Researcher: The target is the PTS lactose transporter subunit IIB from Bacillales, and the binder is a 64-residue minibinder.

Target sequence: MKKIMVVCGNGLGSSFIMEINVKKALTEMGKTAEVDHTDLASARTVQADIYIGAADIMGQLDDGSRAIVTLENMMSIPEITSKLQPHLA

Starting binder: SNMSDPEKLRLIRRLIPEVRRKLIENGYSADEIGETVSTIYRKVREGLLDDALAVIYDILDRLN

Modelled complex:
């Protein structure tokens, strides 16, 4: 089972609503995955299969070693669904 | 923040109904709303009042 990590910016404890949105997208796709959230600093050291978040955060995390999903609108279930689908079998 | 912990707690409690309303208006289910509110109150129980407020304001600022 894949693990999806929702990454928020420093000083914001706000990734809970984005985590809810990712779970909602998974339900609509009929898929299961482990979903958690973290801040950017912790994201550099935790293990996950997919990292998802806003462009400014993902740009700071992306060193070529991670599967990065960048969202333009973190409140858009259709965008989350479409961008996660290639990473989920 | 210069706000005292009792002041932060009162503000959090006052804003919860607004968070619920925003989530309802944006199509979140009762279970999703319940999980969100439970998360906010868990941060309160852990003494993370600034984190709880950050979640609240991010929701209120992000949802139309």
């Amino acid at each position: 089972m894949k693990k999806i990590m929702v990454v928020c910016g420093n000083g914001l404890g706000s990734s809970f609503i984005m985590e809810i949105n990712v779970k909602k997208a998974l339900t609509e796709m009929g898929k299961t995955a482990e979903v958690d959230h973290t801040d950017l600093a912790s994201a550099r050291t935790v293990q996950a299969d997919i990292y998802i978040g806003a462009a400014d955060i993902m740009g700071q995390l992306d060193d070529g070693s991670r599967a990065i999903v960048t969202l333009e609108n973190m409140m858009s279930i259709p965008e989350i669904t479409s961008k996660l689908q290639p990473h989920l079998a | 923040s210069n706000m005292s912990d009792p002041e932060k707690l009162r503000l959090i409690r006052r804003l919860i109904p607004e968070v619920r309303r925003k989530l309802i208006e944006n199509g979140y289910s009762a279970d999703e709303i319940g999980e969100t509110v439970s998360t906010i109150y868990r941060k309160v129980r852990e003494g993370l009042l600034d984190d709880a407020l950050a979640v609240i304001y991010d929701i209120l600022d992000r949802l139309n």

What is the site like?

Modeller: It comprises the target's helical residues L12, G13, S14, F16, I17, M18, I20, N21 and K24, plus loop residues N10, G11, M74 and M75. All structures and outcomes here are computed, with none measured in a lab.

Researcher: The starting binder is the current lead. Should E32W, in helix 2, bind worse?

Modeller: Yes, it is predicted to. Tryptophan replaces an acid with a bulky ring, but neither design is placed reliably on the target, so contacts cannot explain the drop.

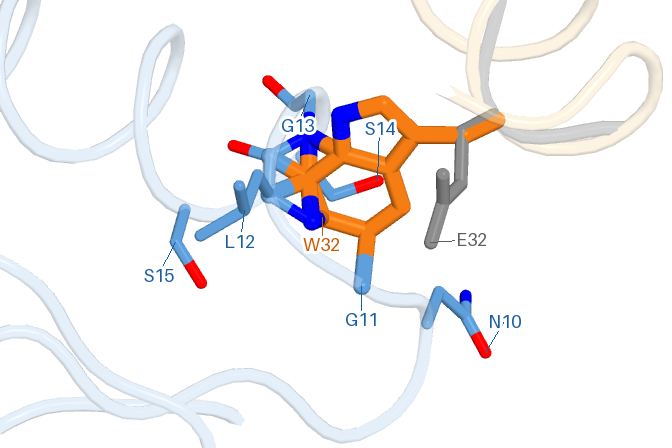
E32W near target N10 to S15, with the old binder overlaid on the new pose, the old side chain gray, the new orange and target residues blue. Dashes in these pictures mark polar contacts in a single prediction; the text follows the consensus of the predictions, so the two can differ.

Researcher: Is R62T, in helix 3, a downgrade?

Modeller: No, a lateral move in the prediction. The small, uncharged threonine rests against target I17, without enough benefit to be kept.

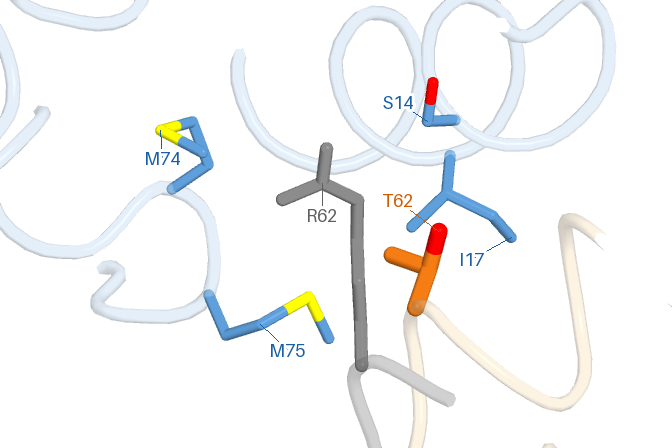
R62T beside target S14, I17, M74 and M75.

Researcher: True or false: Y28T, in a binder loop, weakens binding.

Modeller: True, as modelled. An aromatic ring is lost, but with both placements uncertain, the cause is unclear.

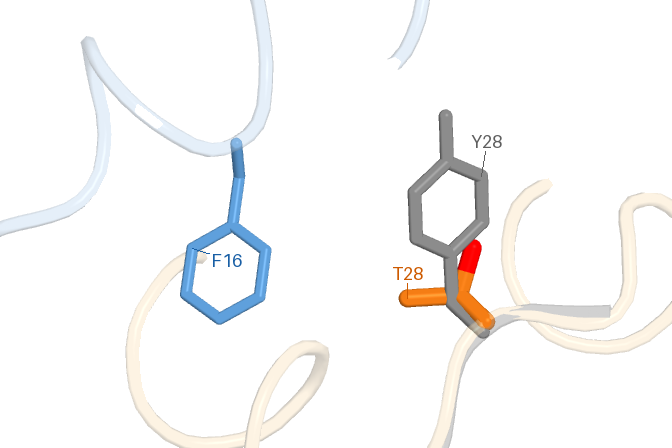
Y28T near target F16, with the old binder overlaid on the new pose.

Researcher: Is the E32Y mutant worse than the current lead?

Modeller: Yes, it is predicted to be worse. This second aromatic replacement for the glutamate also gives no trustworthy contacts to interpret.

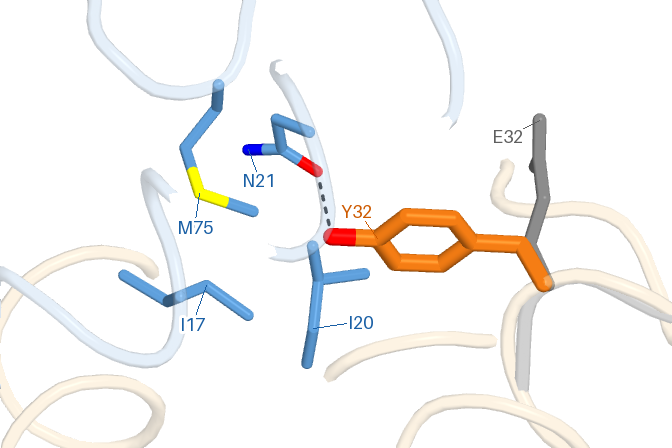
E32Y near target I17, I20, N21 and M75, with the old binder overlaid on the new pose.

Researcher: V55F with R62Y, both in helix 3: good idea or bad?

Modeller: Good; predicted affinity rises sharply, and this becomes the current lead. The binder now has a defined position, with F55 against target L12, G13 and F16, and Y62 against target S14, I17 and M75. Broad rings plausibly suit this largely nonpolar surface, though their contributions cannot be separated here.

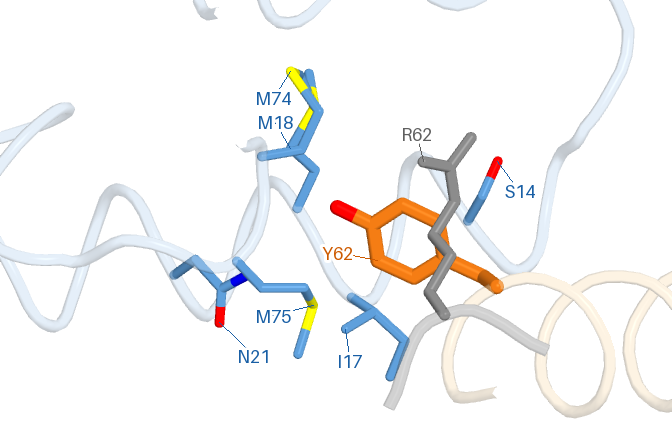
R62Y among target S14, I17, M18, N21, M74 and M75.

Researcher: Should E32Q with F55V bind worse than that?

Modeller: Yes, far worse in the prediction. Previously E32 touched target I20 and formed a salt bridge with target K24, while F55 covered target L12, G13 and F16. With both charge and ring removed, the binder has no dependable placement.

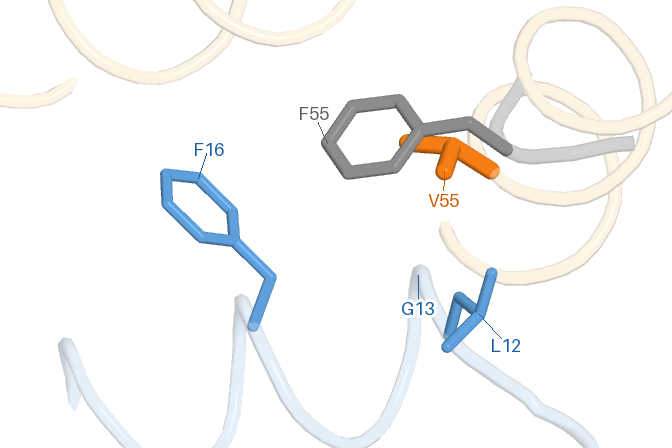
F55V beside target L12, G13 and F16.

Researcher: Would T36V with K43F, both in helix 2, count as a downgrade?

Modeller: No, a predicted upgrade, and both are carried forward. Valine meets target F16 as threonine did, but with a methyl replacing the hydroxyl, which may suit the ring better. F43 only grazes target L12, where lysine had no lasting contact. Binder D58 gains a hydrogen bond to the target's G11 backbone, while binder Y28 and T39 leave target I17 and F16, respectively. Neither change can take sole credit.

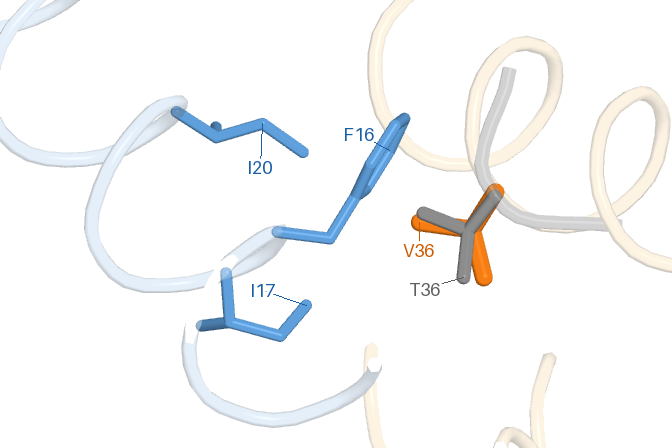
T36V beside target F16, I17 and I20.

Researcher: True or false: I59S, in helix 3, weakens binding.

Modeller: True, it is expected to bind less well. Isoleucine sits against target G13 and I17, which the small, polar serine hardly reaches, so lost nonpolar packing is a likely cause. Other contacts shift too, and binder D58 loses its hydrogen bond to target G11.

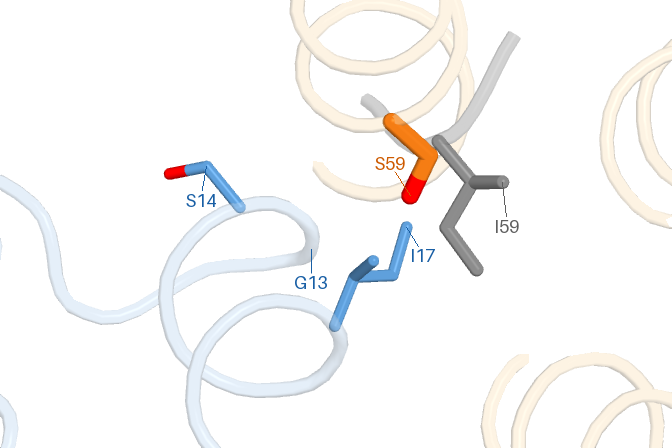
I59S beside target G13, S14 and I17.

Researcher: Is I59S combined with Y62F worse than the current lead?

Modeller: No, it is predicted to be equivalent, so the lead stays. Serine again only brushes target G13 and I17. F62 keeps tyrosine's contacts and adds target M74, perhaps offsetting that loss.

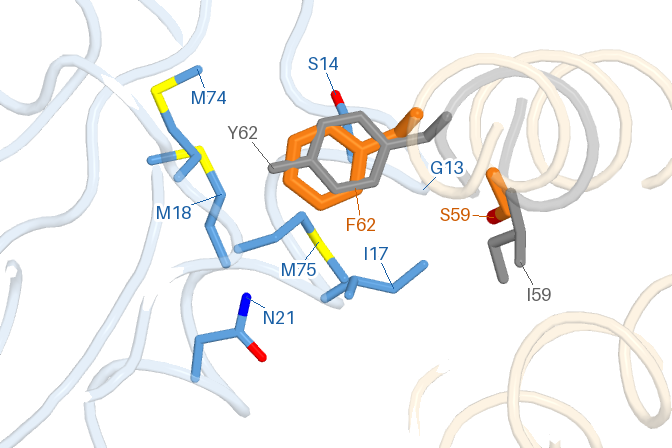
Y62F and I59S among target G13, S14, I17, M18, M74 and M75.

Researcher: Y62F alone: good idea or bad?

Modeller: Good; computed affinity rises, making this the current lead. The ring still meets target S14, I17, M18 and M75, and now M74. Shedding the hydroxyl probably suits this methionine-rich patch, since burying a polar group costs its interactions with water. Binder N26 also reaches target M75, and binder T39 returns to target F16.

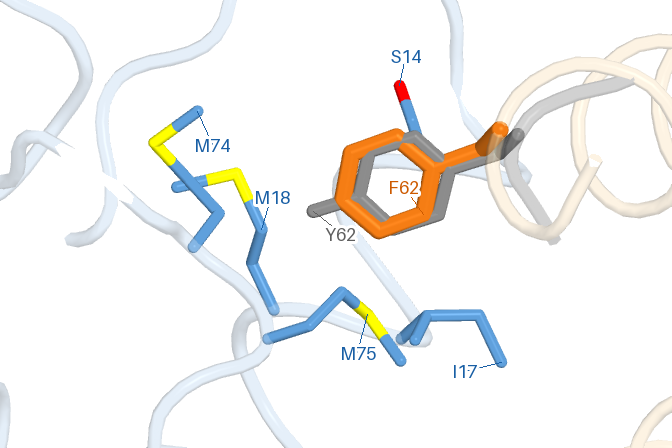
Y62F among target S14, I17, M18, M74 and M75.

Researcher: Should D58K with I59T, neighbours in helix 3, bind worse?

Modeller: Yes, the predicted loss is large. D58 hydrogen-bonds to the backbone of target G13 and S14 and to the S14 side chain, whereas lysine merely touches target G11. Aspartate can accept bonds from backbone NH groups, which lysine's amine cannot. Threonine keeps target I17 but loses G13, so both changes may contribute.

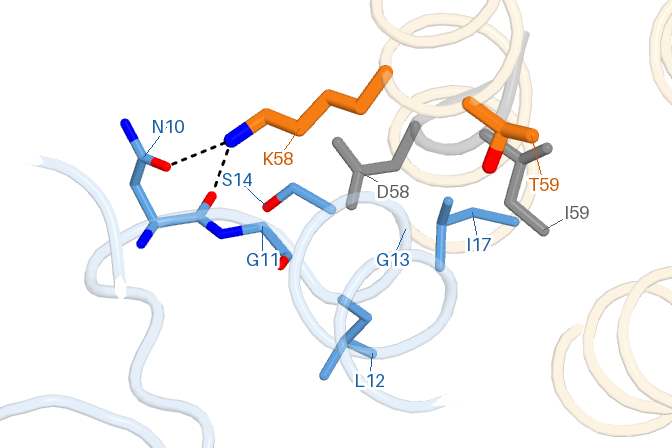
D58K and I59T beside target N10 to S14 and I17.

Researcher: Is D58H with I59Q a downgrade?

Modeller: Yes, a steep one as modelled. Histidine touches target G13 but makes none of aspartate's hydrogen bonds. Glutamine stays on target I17 and bonds to the backbone of L12 and G13, apparently without compensating. Binder F55 also loses target G13, and binder L63 shifts from target M75 to I17.

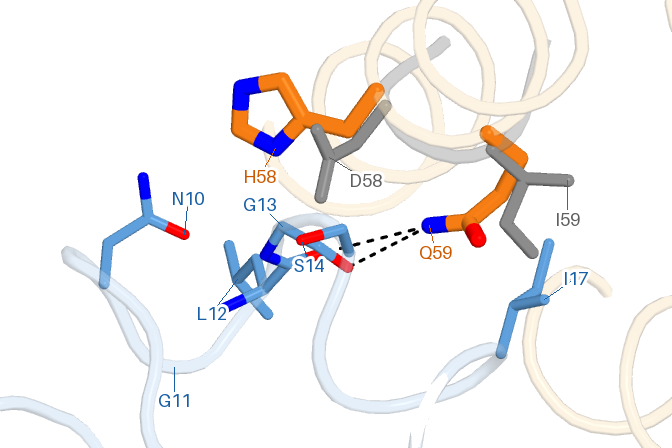
D58H and I59Q beside target N10 to S14 and I17.

Researcher: True or false: Y28S with E32R binds less well.

Modeller: True, far less well in the prediction. In the current lead, Y28 lies against target I20, N21, K24 and M75 and hydrogen-bonds to N21, while E32 pairs with target K24. Serine is probably too short for that span, and arginine may repel the lysine, but the mutant's placement is too uncertain to tell.

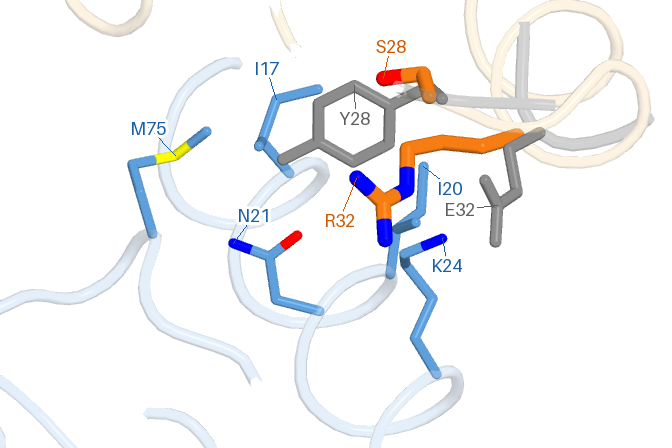
E32R and Y28S near target I17, I20, N21, K24 and M75, with the mutant overlaid on the earlier pose.

Researcher: Is V36E with I59S worse?

Modeller: Yes, it is computed to be much worse. The nonpolar side chains facing target F16, G13 and I17 become charged or polar, and no reliable arrangement emerges. I59S is already unfavourable alone, and an acid against target F16 may add to the cost.

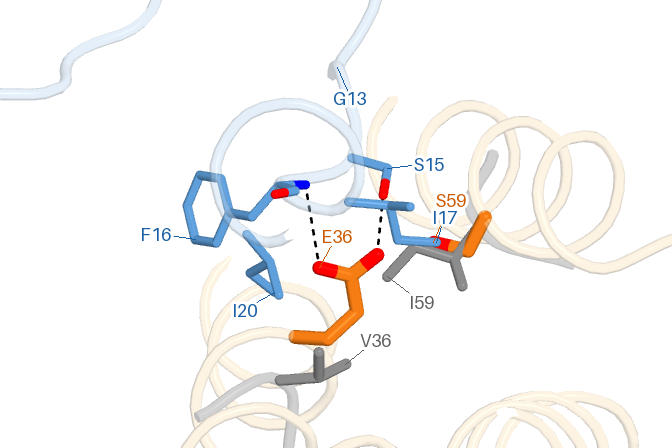
V36E and I59S near target G13, S15, F16, I17 and I20.

Researcher: E32Q with F55L: good idea or bad?

Modeller: Bad; predicted binding drops sharply. Glutamine retains target I20 but loses the salt bridge to K24. Leucine retains target L12 but misses G13 and F16, suggesting that it lacks the ring's reach. Either loss could dominate.

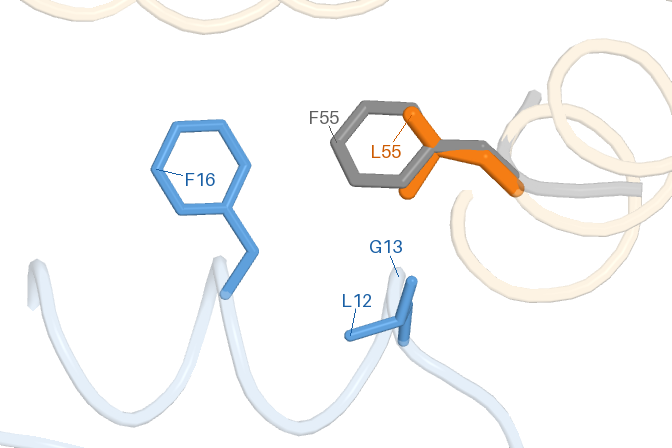
F55L beside target L12, G13 and F16.

Researcher: Should E32W with I59F bind worse?

Modeller: Yes, far worse, according to the model. The binder no longer settles convincingly on the target. Tryptophan cannot form the salt bridge to target K24, and phenylalanine may crowd the spot where isoleucine met target G13 and I17.

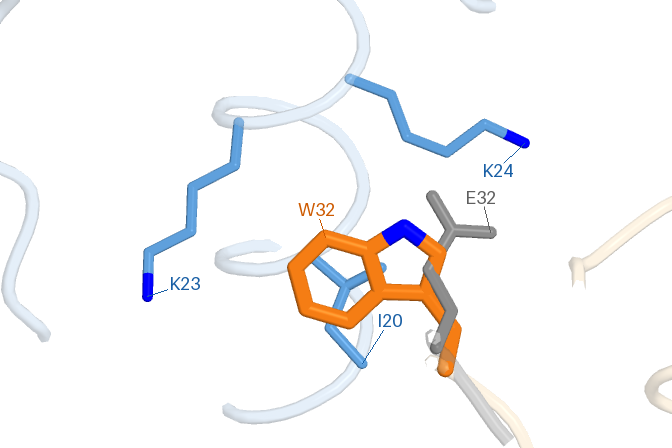
E32W near target I20, K23 and K24.

Researcher: Would you call Y28A a downgrade?

Modeller: Yes, a large predicted one. Alanine keeps no consistent contact, giving up tyrosine's broad packing and its hydrogen bond to target N21. Binder E32 also loses its packing against target K24. This single change shows that the tyrosine matters in the model, though it does not separate ring from hydroxyl.

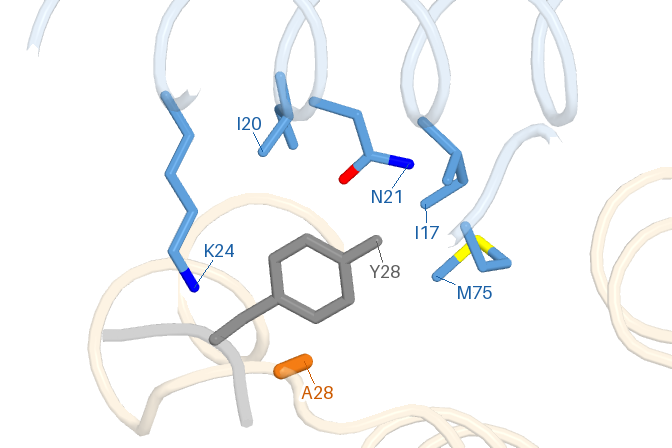
Y28A near target I17, I20, N21, K24 and M75.

Researcher: True or false: D58G with L63Y, both in helix 3, weakens binding.

Modeller: True, and the expected drop is large. Glycine scarcely reaches target S14 and loses aspartate's hydrogen bonds; it may also loosen the helix. Y63 adds target I17 to leucine's contact with M75, but binder N26 and Y28 leave that methionine, and binder T39 leaves target F16.

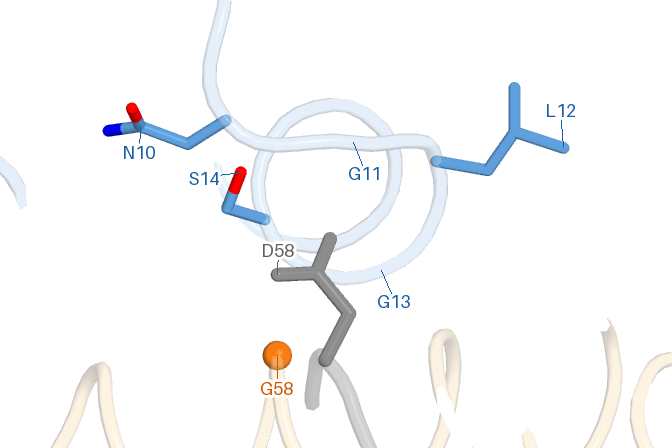
D58G beside target N10 to S14.

Researcher: Is V36T with D58L worse?

Modeller: Yes, it is predicted to be far worse. Threonine puts a hydroxyl back where valine met target F16, and leucine's side chain cannot hydrogen-bond to target G13 or S14. Both are plausible causes, but the mutant cannot be positioned with confidence.

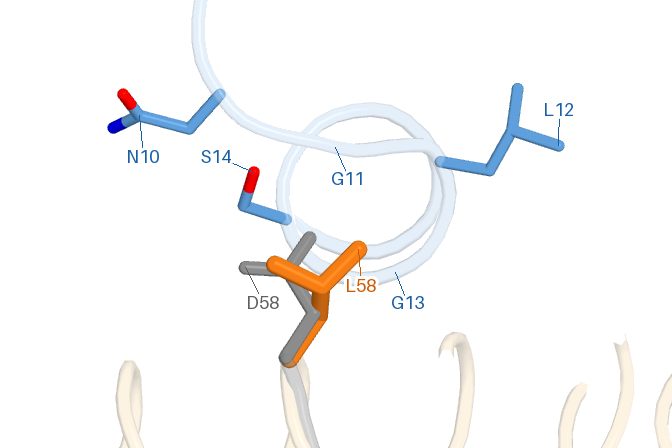
D58L near target N10 to S14, with the mutant overlaid on the earlier pose.

Researcher: Which design ranks best overall?

Modeller: The one carrying T36V, K43F, V55F and R62F. It is predicted to bind far better than the start, with a well-defined interface.

Its sequence: SNMSDPEKLRLIRRLIPEVRRKLIENGYSADEIGEVVSTIYRFVREGLLDDALAFIYDILDFLN

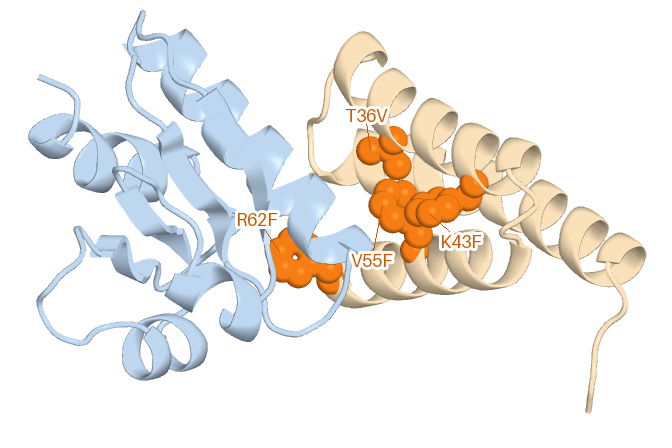
The final complex, with the target pale blue, the binder pale orange and side chains differing from the start as orange spheres.

Researcher: What does this target want from a binder?

Modeller: The predictions favor nonpolar packing along binder helix 3: phenylalanine at 55 over target L12, G13 and F16, isoleucine at 59 against target G13 and I17, and phenylalanine rather than tyrosine at 62 among the target's methionines. In helix 2, V36 and F43 are favored as a pair, with the valine meeting target F16.

They also favor three polar anchors: aspartate at 58 bonding to target G13 and S14, tyrosine at 28 packing broadly and bonding to target N21, and glutamate at 32 pairing with target K24. The evidence for positions 36, 55 and 58 comes only from combined changes. On that basis, avoid shrinking the rings at 28 and 55, removing the acids at 32 and 58, or putting polar side chains at 36 and 59.